# An antibody Fv against the 50S ribosomal protein L7ae-like protein

The target, a 50S ribosomal protein L7ae-like protein from Eubacteriales: MTDELVSLIKSSDKVVGTKQVIKAIMDGTLRCVIVSDDADGYMVDKVEKAAKSANVKVYHTASMVELGKVCGIEVAALTAGIKK

The starting Fv, numbered sequentially along each chain: VH: QVQLQQSGAELSKPGASVKMSCKASGYTFTDYNIHWIKQRPGQGLEWIGYISTDENEMEYNQNFKDKATLTADKSSSTAYMELSSLTSEDSAVYYCARLQAPESYWGQGTTLTVSS VL: DIQLTQSPSSLAVSAGDNVTMSCKSSQSLMLDYLKMNALAWYQQKPGQSPKLLIYWAKRLQSGVPDRFTGSGSGTDFTLTISRVQVEDLAIYYCHQGYSEKTFGGGTKLEIK

Folding the sequences together gives this model.
Amino acid sequence: MTDELVSLIKSSDKVVGTKQVIKAIMDGTLRCVIVSDDADGYMVDKVEKAAKSANVKVYHTASMVELGKVCGIEVAALTAGIKK
Amino acid sequence: QVQLQQSGAELSKPGASVKMSCKASGYTFTDYNIHWIKQRPGQGLEWIGYISTDENEMEYNQNFKDKATLTADKSSSTAYMELSSLTSEDSAVYYCARLQAPESYWGQGTTLTVSS
Amino acid sequence: DIQLTQSPSSLAVSAGDNVTMSCKSSQSLMLDYLKMNALAWYQQKPGQSPKLLIYWAKRLQSGVPDRFTGSGSGTDFTLTISRVQVEDLAIYYCHQGYSEKTFGGGTKLEIK
């Protein structure tokens, strides 16, 4: 994960978790989505398909644990969305 | 206000290449993808592809992957499309657009005429 | 390759009429997990760039009059314009974002 992406995540309003991210994609409130490559492939594929269909920018990170930490939560995060 | 300002009209010969530009203003350029769309005279719209403006990752319509090359310059907030091996079929208006629903911002279009 | 077939190719109506136009997809555009269709409608007035009217098949874009209505699901979609006005003269395109993003051939609306 780049320092620029980490800074963006830490300084932005965000949604965390698959259901919340998908809802936000449908509502059009996100400027980007982050997915963790070590997450359950079924759920990651659903988020990525939804984001690409809505033309939402998708970033990949290697680690759910790192994404959770950067988002300021005490659990691993499969995905997060950065609000507009 | 978000604006996409495209370069001026182009007149080219068959077999040549052309590069057109799309300058973004009113938002952070690297936050959004730029899409390119073709429209031949009196015909419909064709999606060419998009570029991820921060990572220079591209996705192309299969029909355009050997025709179009997309690039972006972060320092000037400008996306570019180069068309190679021009034929009369490439004569069209070309749009750049920021398309992330519900938002839809389009440039004014660049007209390319390919004539012998 | 998802093909979108629009009909009719053109129509002419009087101001105040209601109109309906069709977009048919060669494959379902339903995203199963979302239960939403990756289908949008664009309006292109003469000499202008396209403008988004409707996304997710049925959601109206901000600033678009509510006389525009999107309906349908799966492979069959409809754009309805009630009480057509002179400024609605345009070509209307459907667009799918499900896979490889394609546009329909368009429906040209003329006002008598």

All structures and changes in binding here are predictions, not measurements.

## CDR-H3 and the contacts around the target's Met26

What follows from heavy-chain p.Tyr32Glu in CDR-H1 and p.Pro102Tyr in CDR-H3?

Result: Predicted affinity falls sharply. Tyr32 originally rests against the target's Arg31, and Pro102 against its Gly28. The variant has no reliable pose, so either the lost aromatic ring or the bulk replacing proline could be responsible.

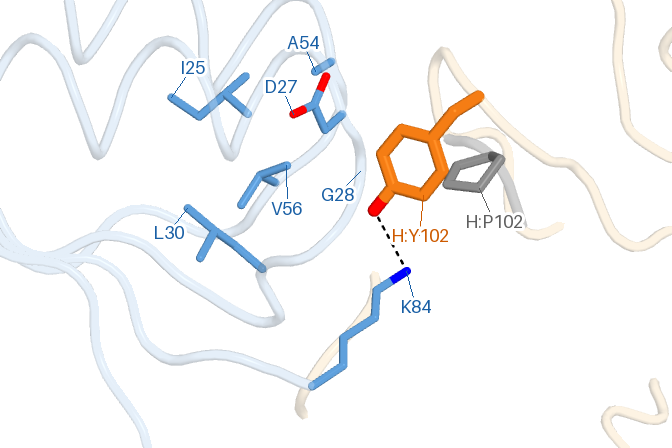
Heavy-chain p.Pro102Tyr near the target's Gly28 and Lys84, with the old side chain gray, the new one orange and target residues blue. In every panel, a dashed line is a polar contact in that particular model; the text counts only contacts that most of the models share.

How do light-chain p.Ala38Asn in CDR-L1 and p.Arg59Trp in CDR-L2 fare?

Result: The variant ranks far lower. Ala38 only grazes the target's Ser53, whereas Arg59 hydrogen-bonds to the Met26 backbone and forms a salt bridge with Asp27. Tryptophan cannot supply that charge, but the new pose is uncertain and Asn38 may contribute.

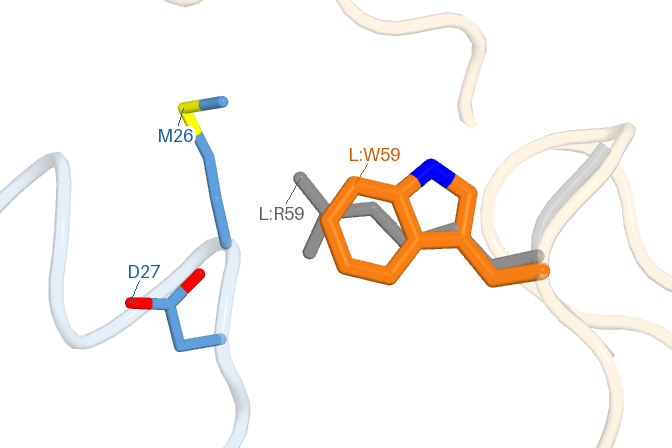
Light-chain p.Arg59Trp, overlaid on the earlier pose, beside the target's Met26 and Asp27.

What about heavy-chain p.Gln100Tyr in CDR-H3 with light-chain p.Leu34Val in CDR-L1?

Result: Computed binding drops steeply. Gln100 hydrogen-bonds to the target's Leu30 backbone and lies against Arg31, Asn55 and Val56, while Leu34 meets Ile22, Met26 and Ala50. Tyrosine may be too bulky here, though no dependable pose confirms it.

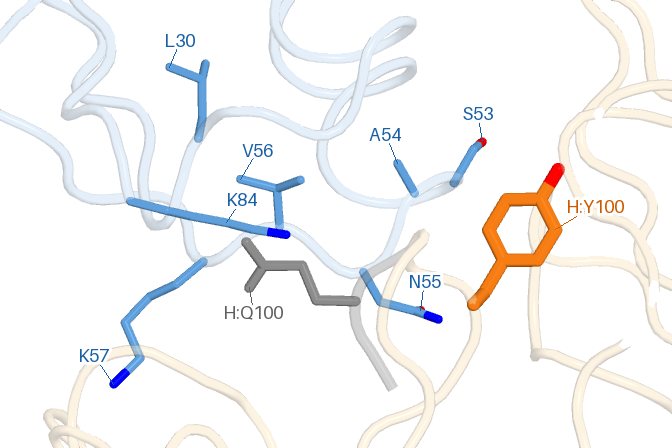
Heavy-chain p.Gln100Tyr, overlaid on the earlier pose, near the target's Leu30, Asn55 and Val56.

What happens with heavy-chain p.Leu99Met and p.Glu103Ser, plus light-chain p.Met36Tyr and p.Trp56Arg?

Result: The variant is predicted to bind worse. In CDR-H3, the Leu99 backbone bonds to the target's Asn55, and Glu103 pairs with its Lys84. Light-chain Met36 and Trp56 both cover the target's Met26, and Trp56 also bonds to its backbone. The substitutions remove a salt bridge and bring charge to a nonpolar patch, but the unresolved pose singles out no cause.

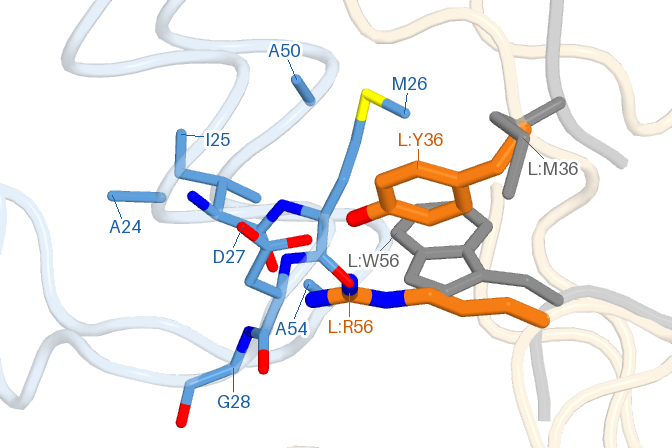
Light-chain p.Trp56Arg and p.Met36Tyr, overlaid on the earlier pose, around the target's Met26 and Ala54.

What does light-chain p.Arg59Tyr do alone?

Result: It is far inferior by the score, and its placement is uncertain. Both aromatic replacements for Arg59 now accompany large predicted losses, suggesting that the target's Asp27 and Met26 backbone favor a positively charged hydrogen-bond donor.

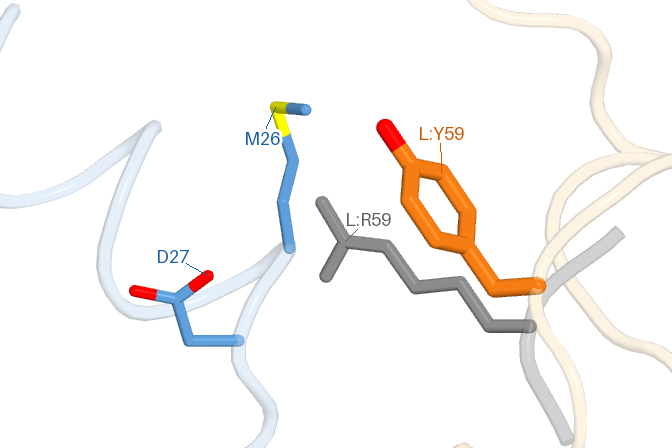
Light-chain p.Arg59Tyr beside the target's Met26 and Asp27.

How does the design respond to heavy-chain p.Asp54Glu and p.Gln100Pro with light-chain p.Met36Ala and p.Lys101His?

Result: Predicted affinity falls. Asp54, in CDR-H2, engages the target's Lys57 and Tyr59. Lys101, in CDR-L3, hydrogen-bonds to Asn55 and the Lys52 backbone. Histidine has less reach than lysine, alanine offers the target's Met26 less surface, and proline cannot donate Gln100's hydrogen bond. Without a trustworthy pose, each remains only a possible cause.

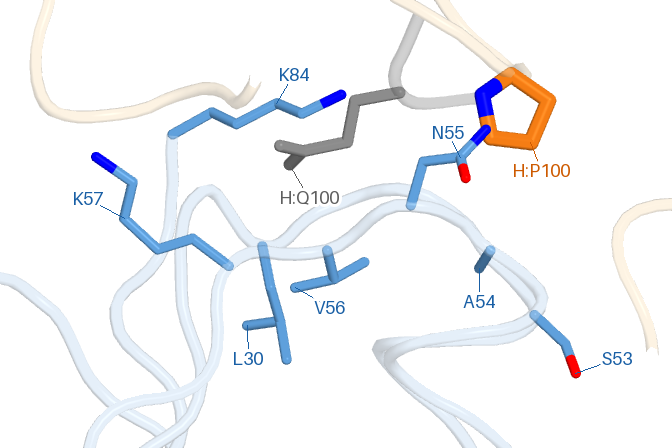
Heavy-chain p.Gln100Pro, overlaid on the earlier pose, near the target's Leu30 and Val56.

## CDR-L1 and CDR-L3 along the target's helices

What comes of light-chain p.Met30Leu and p.Gly97Ser?

Result: The pair ranks higher and becomes the working design. Position 30, in CDR-L1, makes no lasting target contact with either side chain. In CDR-L3, Ser97 keeps glycine's backbone hydrogen bond to the target's Ser53, adds a bond to that residue's backbone and nestles against it. A small hydroxyl side chain plausibly suits this spot, although neither substitution is tested alone.

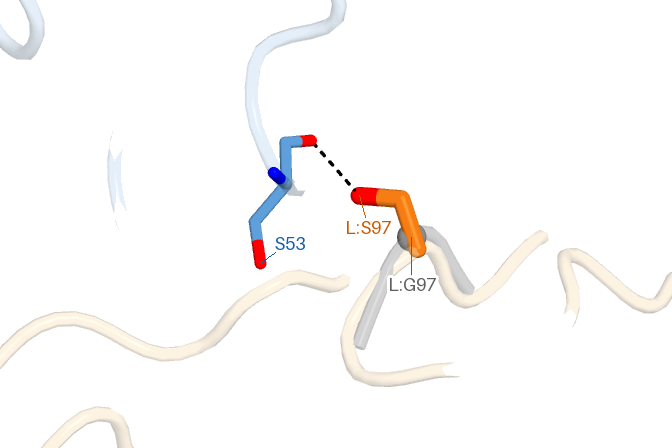
Light-chain p.Gly97Ser beside the target's Ser53.

What is the effect of heavy-chain p.Tyr32Ile with light-chain p.Tyr98Asp?

Result: Computed binding goes down markedly. Heavy-chain position 32 only skims the target before and after. Light-chain Tyr98 lies along the target's Lys49 and bonds to it through the backbone, whereas Asp98 merely brushes Ser53. Light-chain Tyr33 also loses Met43, and Ser97 loses one bond to Ser53. The ring may support this stretch better than a short acid does, even beside a lysine.

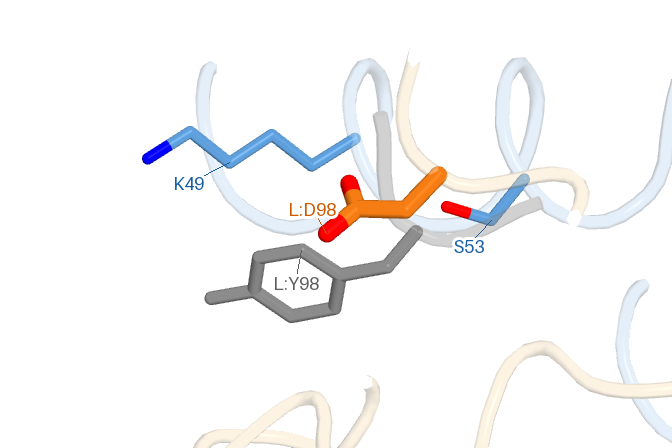
Light-chain p.Tyr98Asp near the target's Lys49 and Ser53.

What does light-chain p.Tyr33Phe change in CDR-L1?

Result: The variant is predicted to bind worse. Both rings sit against the target's Thr18, Ile22, Met43 and Lys46, so the contacts do not explain the cost of removing the hydroxyl.

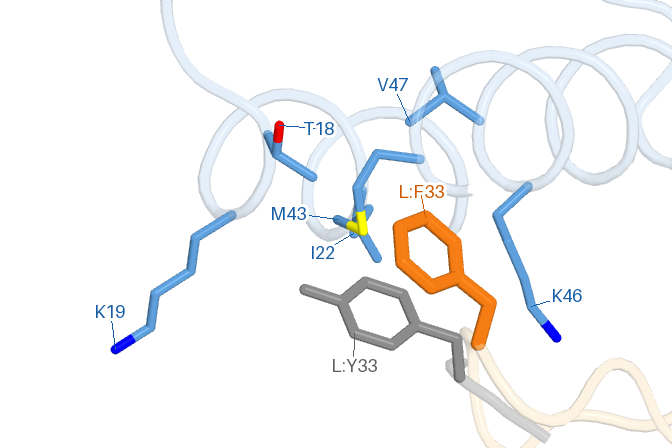
Light-chain p.Tyr33Phe among the target's Thr18, Ile22, Met43 and Lys46.

And light-chain p.Leu34Val on its own?

Result: Predicted affinity rises, and Val34 joins the working design. The shorter side chain keeps the target's Met26 but gives up Ile22 and Ala50. Elsewhere, light-chain Asp32 gains a salt bridge with Lys46, light-chain Trp56 meets Ser53, and heavy-chain Asn33 meets Lys57. The benefit may come from this resettling, and it points to heavy-chain Tyr100 as the likelier problem in the earlier pairing.

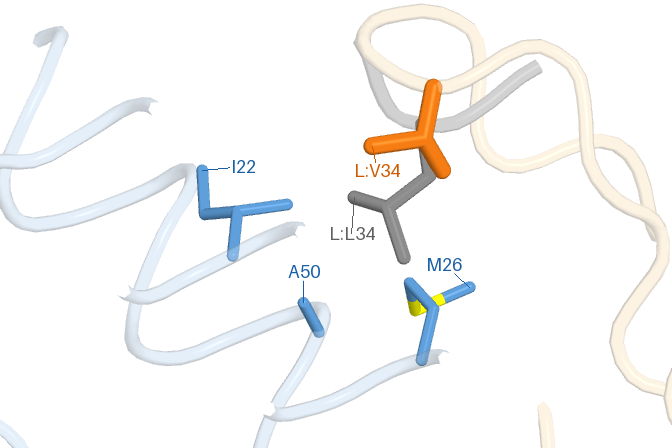
Light-chain p.Leu34Val near the target's Ile22, Met26 and Ala50.

Where do light-chain p.Leu31Asn in CDR-L1 and p.Ser99Ile in CDR-L3 lead?

Result: The variant ranks much lower. Leu31 rests on the target's Lys49 and Ser53, which Asn31 hardly reaches, and Ile99 loses serine's faint contact with Lys49. The light-chain Asp32 salt bridge, the Tyr33 contact with Met43 and one Ser97 hydrogen bond also disappear. Leucine against the lysine's hydrocarbon stem may steady the loop, though Ile99 could share the blame.

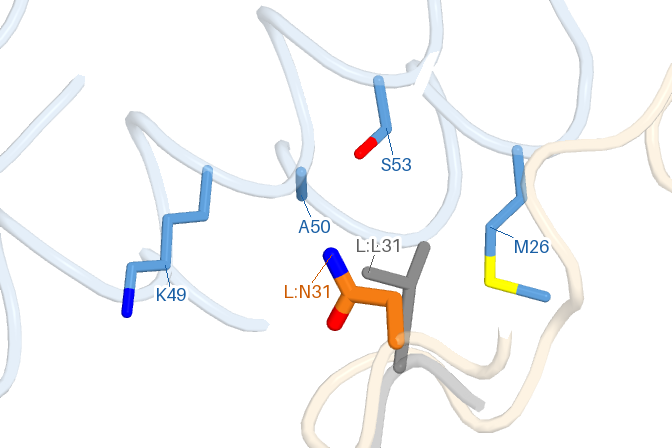
Light-chain p.Leu31Asn near the target's Lys49 and Ser53.

## The heavy-chain loops and the target's Ala54 to Tyr59

How do heavy-chain p.Asp54Glu and p.Gln100Pro behave as a pair?

Result: They are far inferior by the score. The working design has Asp54 bonded to the target's Lys57 and Tyr59, and Gln100 to its Leu30 backbone, but the variant cannot be placed with confidence. Proline might distort CDR-H3 as well as remove a donor, though it is never tested apart from Glu54.

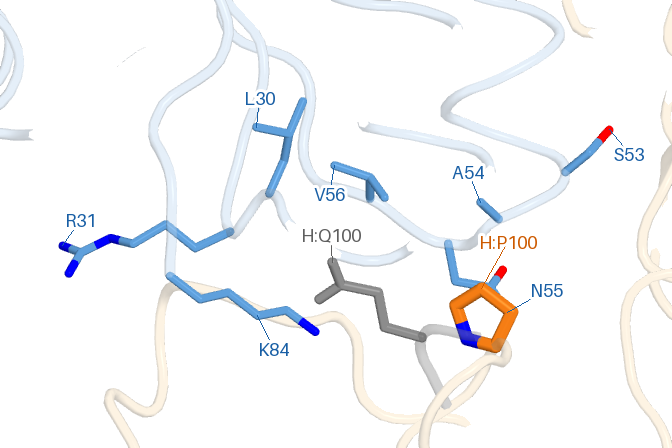
Heavy-chain p.Gln100Pro, overlaid on the earlier pose, near the target's Leu30, Arg31 and Val56.

What if heavy-chain p.Asp54Glu comes with light-chain p.Tyr33Leu?

Result: Predicted affinity falls a long way. Leu33 retains the target's Ile22, Met43 and Lys46. Glu54, however, loses the bonds to Lys57 and Tyr59 and approaches the target's Glu4, where like charges may repel. Heavy-chain Asp31 gains contact with Arg31, while light-chain Trp56 leaves Ser53.

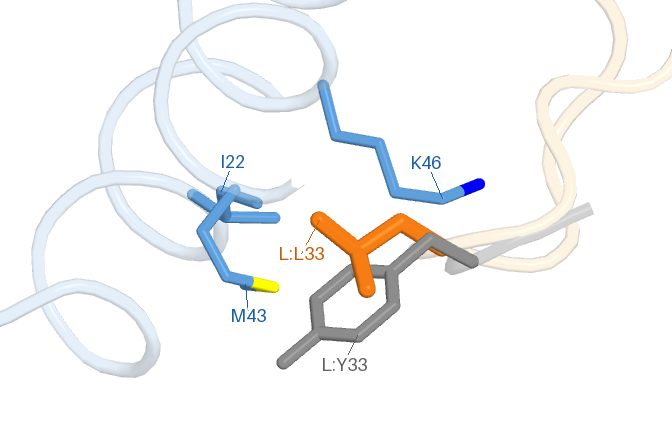
Light-chain p.Tyr33Leu among the target's Ile22, Met43 and Lys46.

What do heavy-chain p.Asn33Asp in CDR-H1 and p.Ala101Met in CDR-H3 bring?

Result: Computed binding goes up, and both enter the working design. Ala101 only grazes the target's Gly28 and Ala54, whereas Met101 lies against Ala54 and forms a backbone-to-backbone hydrogen bond with it. Asp33 has less contact with the target's Lys57 than asparagine does, and that lysine trades its bond with heavy-chain Thr30 for one with Ser52. Firmer anchoring of CDR-H3 is a plausible explanation, but the substitutions are not separated.

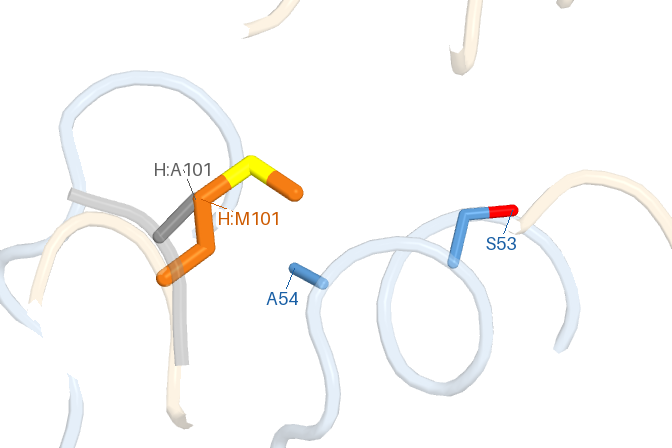
Heavy-chain p.Ala101Met beside the target's Ser53 and Ala54.

What does heavy-chain p.Asp54Glu do by itself?

Result: Predicted affinity is essentially unchanged, and the working design keeps Asp54. Here the aspartate holds only a hydrogen bond to the target's Tyr59, which glutamate loses, while the target's Lys57 switches back from heavy-chain Ser52 to Thr30. With no salt bridge left to lose, this position may matter less than before.

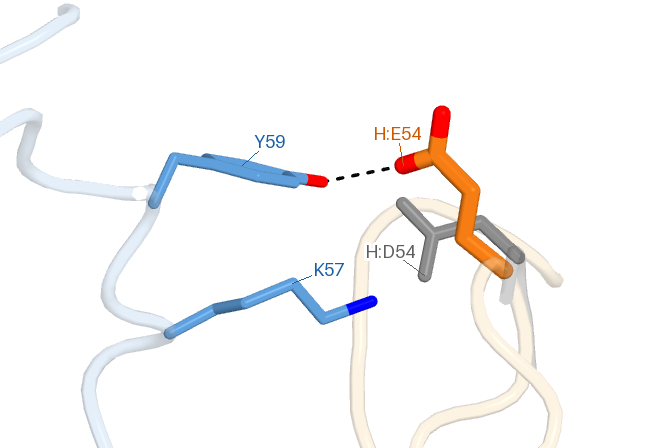
Heavy-chain p.Asp54Glu near the target's Lys57 and Tyr59.

What happens when heavy-chain p.Asp54Glu and p.Gln100Thr join light-chain p.Tyr33Leu and p.Val34Leu?

Result: The variant is superior by the score, and all four substitutions are kept. Thr100 gives up glutamine's contact with the target's Arg31, retains Val56 and hydrogen-bonds to the Asn55 backbone. Heavy-chain Asp31 and Tyr32 now lie against Arg31, and Glu55 bonds to Tyr59 as position 54 lets go. In the light chain, Leu33 preserves tyrosine's contacts, Leu34 regains Ala50, and Trp56 leaves Ser53. No single substitution can take the credit, and the contrast with earlier trials suggests that these choices depend on their neighbors.

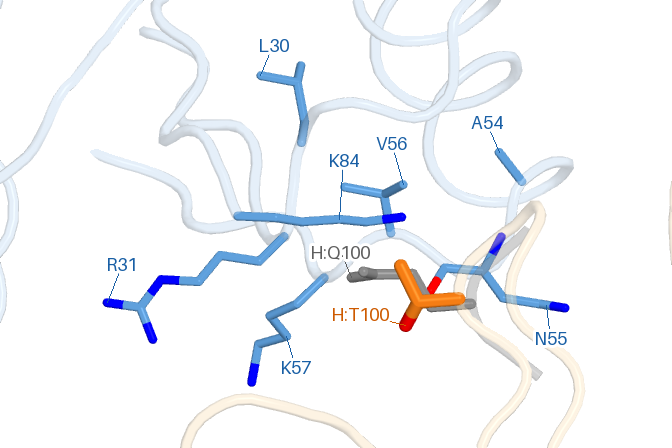
Heavy-chain p.Gln100Thr near the target's Arg31, Asn55 and Val56.

## The whole interface

This last working design is the best overall, ranking far above the start with a confidently modelled interface: VH: QVQLQQSGAELSKPGASVKMSCKASGYTFTDYDIHWIKQRPGQGLEWIGYISTEENEMEYNQNFKDKATLTADKSSSTAYMELSSLTSEDSAVYYCARLTMPESYWGQGTTLTVSS VL: DIQLTQSPSSLAVSAGDNVTMSCKSSQSLLLDLLKMNALAWYQQKPGQSPKLLIYWAKRLQSGVPDRFTGSGSGTDFTLTISRVQVEDLAIYYCHQSYSEKTFGGGTKLEIK

It carries heavy-chain p.Asn33Asp, p.Asp54Glu, p.Gln100Thr and p.Ala101Met, and light-chain p.Met30Leu, p.Tyr33Leu and p.Gly97Ser.

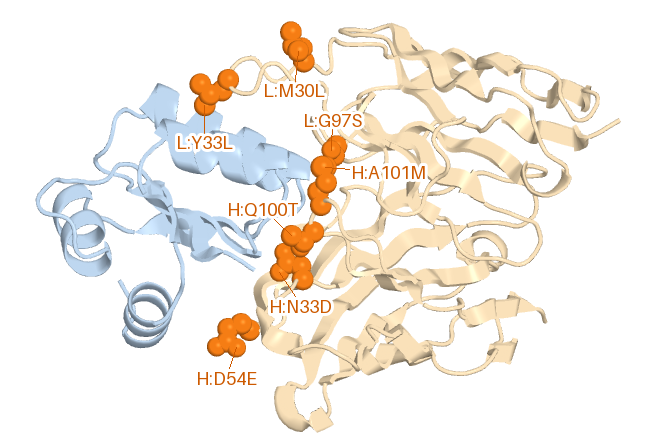
The final complex, with the target pale blue, the binder pale orange and side chains that differ from the start as orange spheres.

Along the target's helices, the predictions favor nonpolar cover from the light chain: Leu33 and Leu34 at Ile22, Met36 and Trp56 at Met26, and Leu31 and Tyr98 at Lys49. Tyrosine also serves at position 33, and valine at 34. Light-chain Arg59 supplies the positive charge for the target's Asp27, with small, polar Ser97 at Ser53 and the long donor Lys101 at Lys52 and Asn55.

In CDR-H3, they favor hydrogen bonds to the target's backbone, from compact Thr100 to Asn55 and from the Met101 main chain to Ala54. Acidic side chains meet the surrounding positive charges: heavy-chain Asp31, Glu55 and Glu103 pair with Arg31, Lys57 and Lys84, and light-chain Asp32 with Lys46.

The predictions argue against an aromatic replacement for light-chain Arg59 and against phenylalanine at light-chain 33. On weaker evidence from combined substitutions, they also disfavor tyrosine or proline at heavy-chain 100, short polar residues at light-chain 31 and 98, and an acid placed close to the target's Glu4.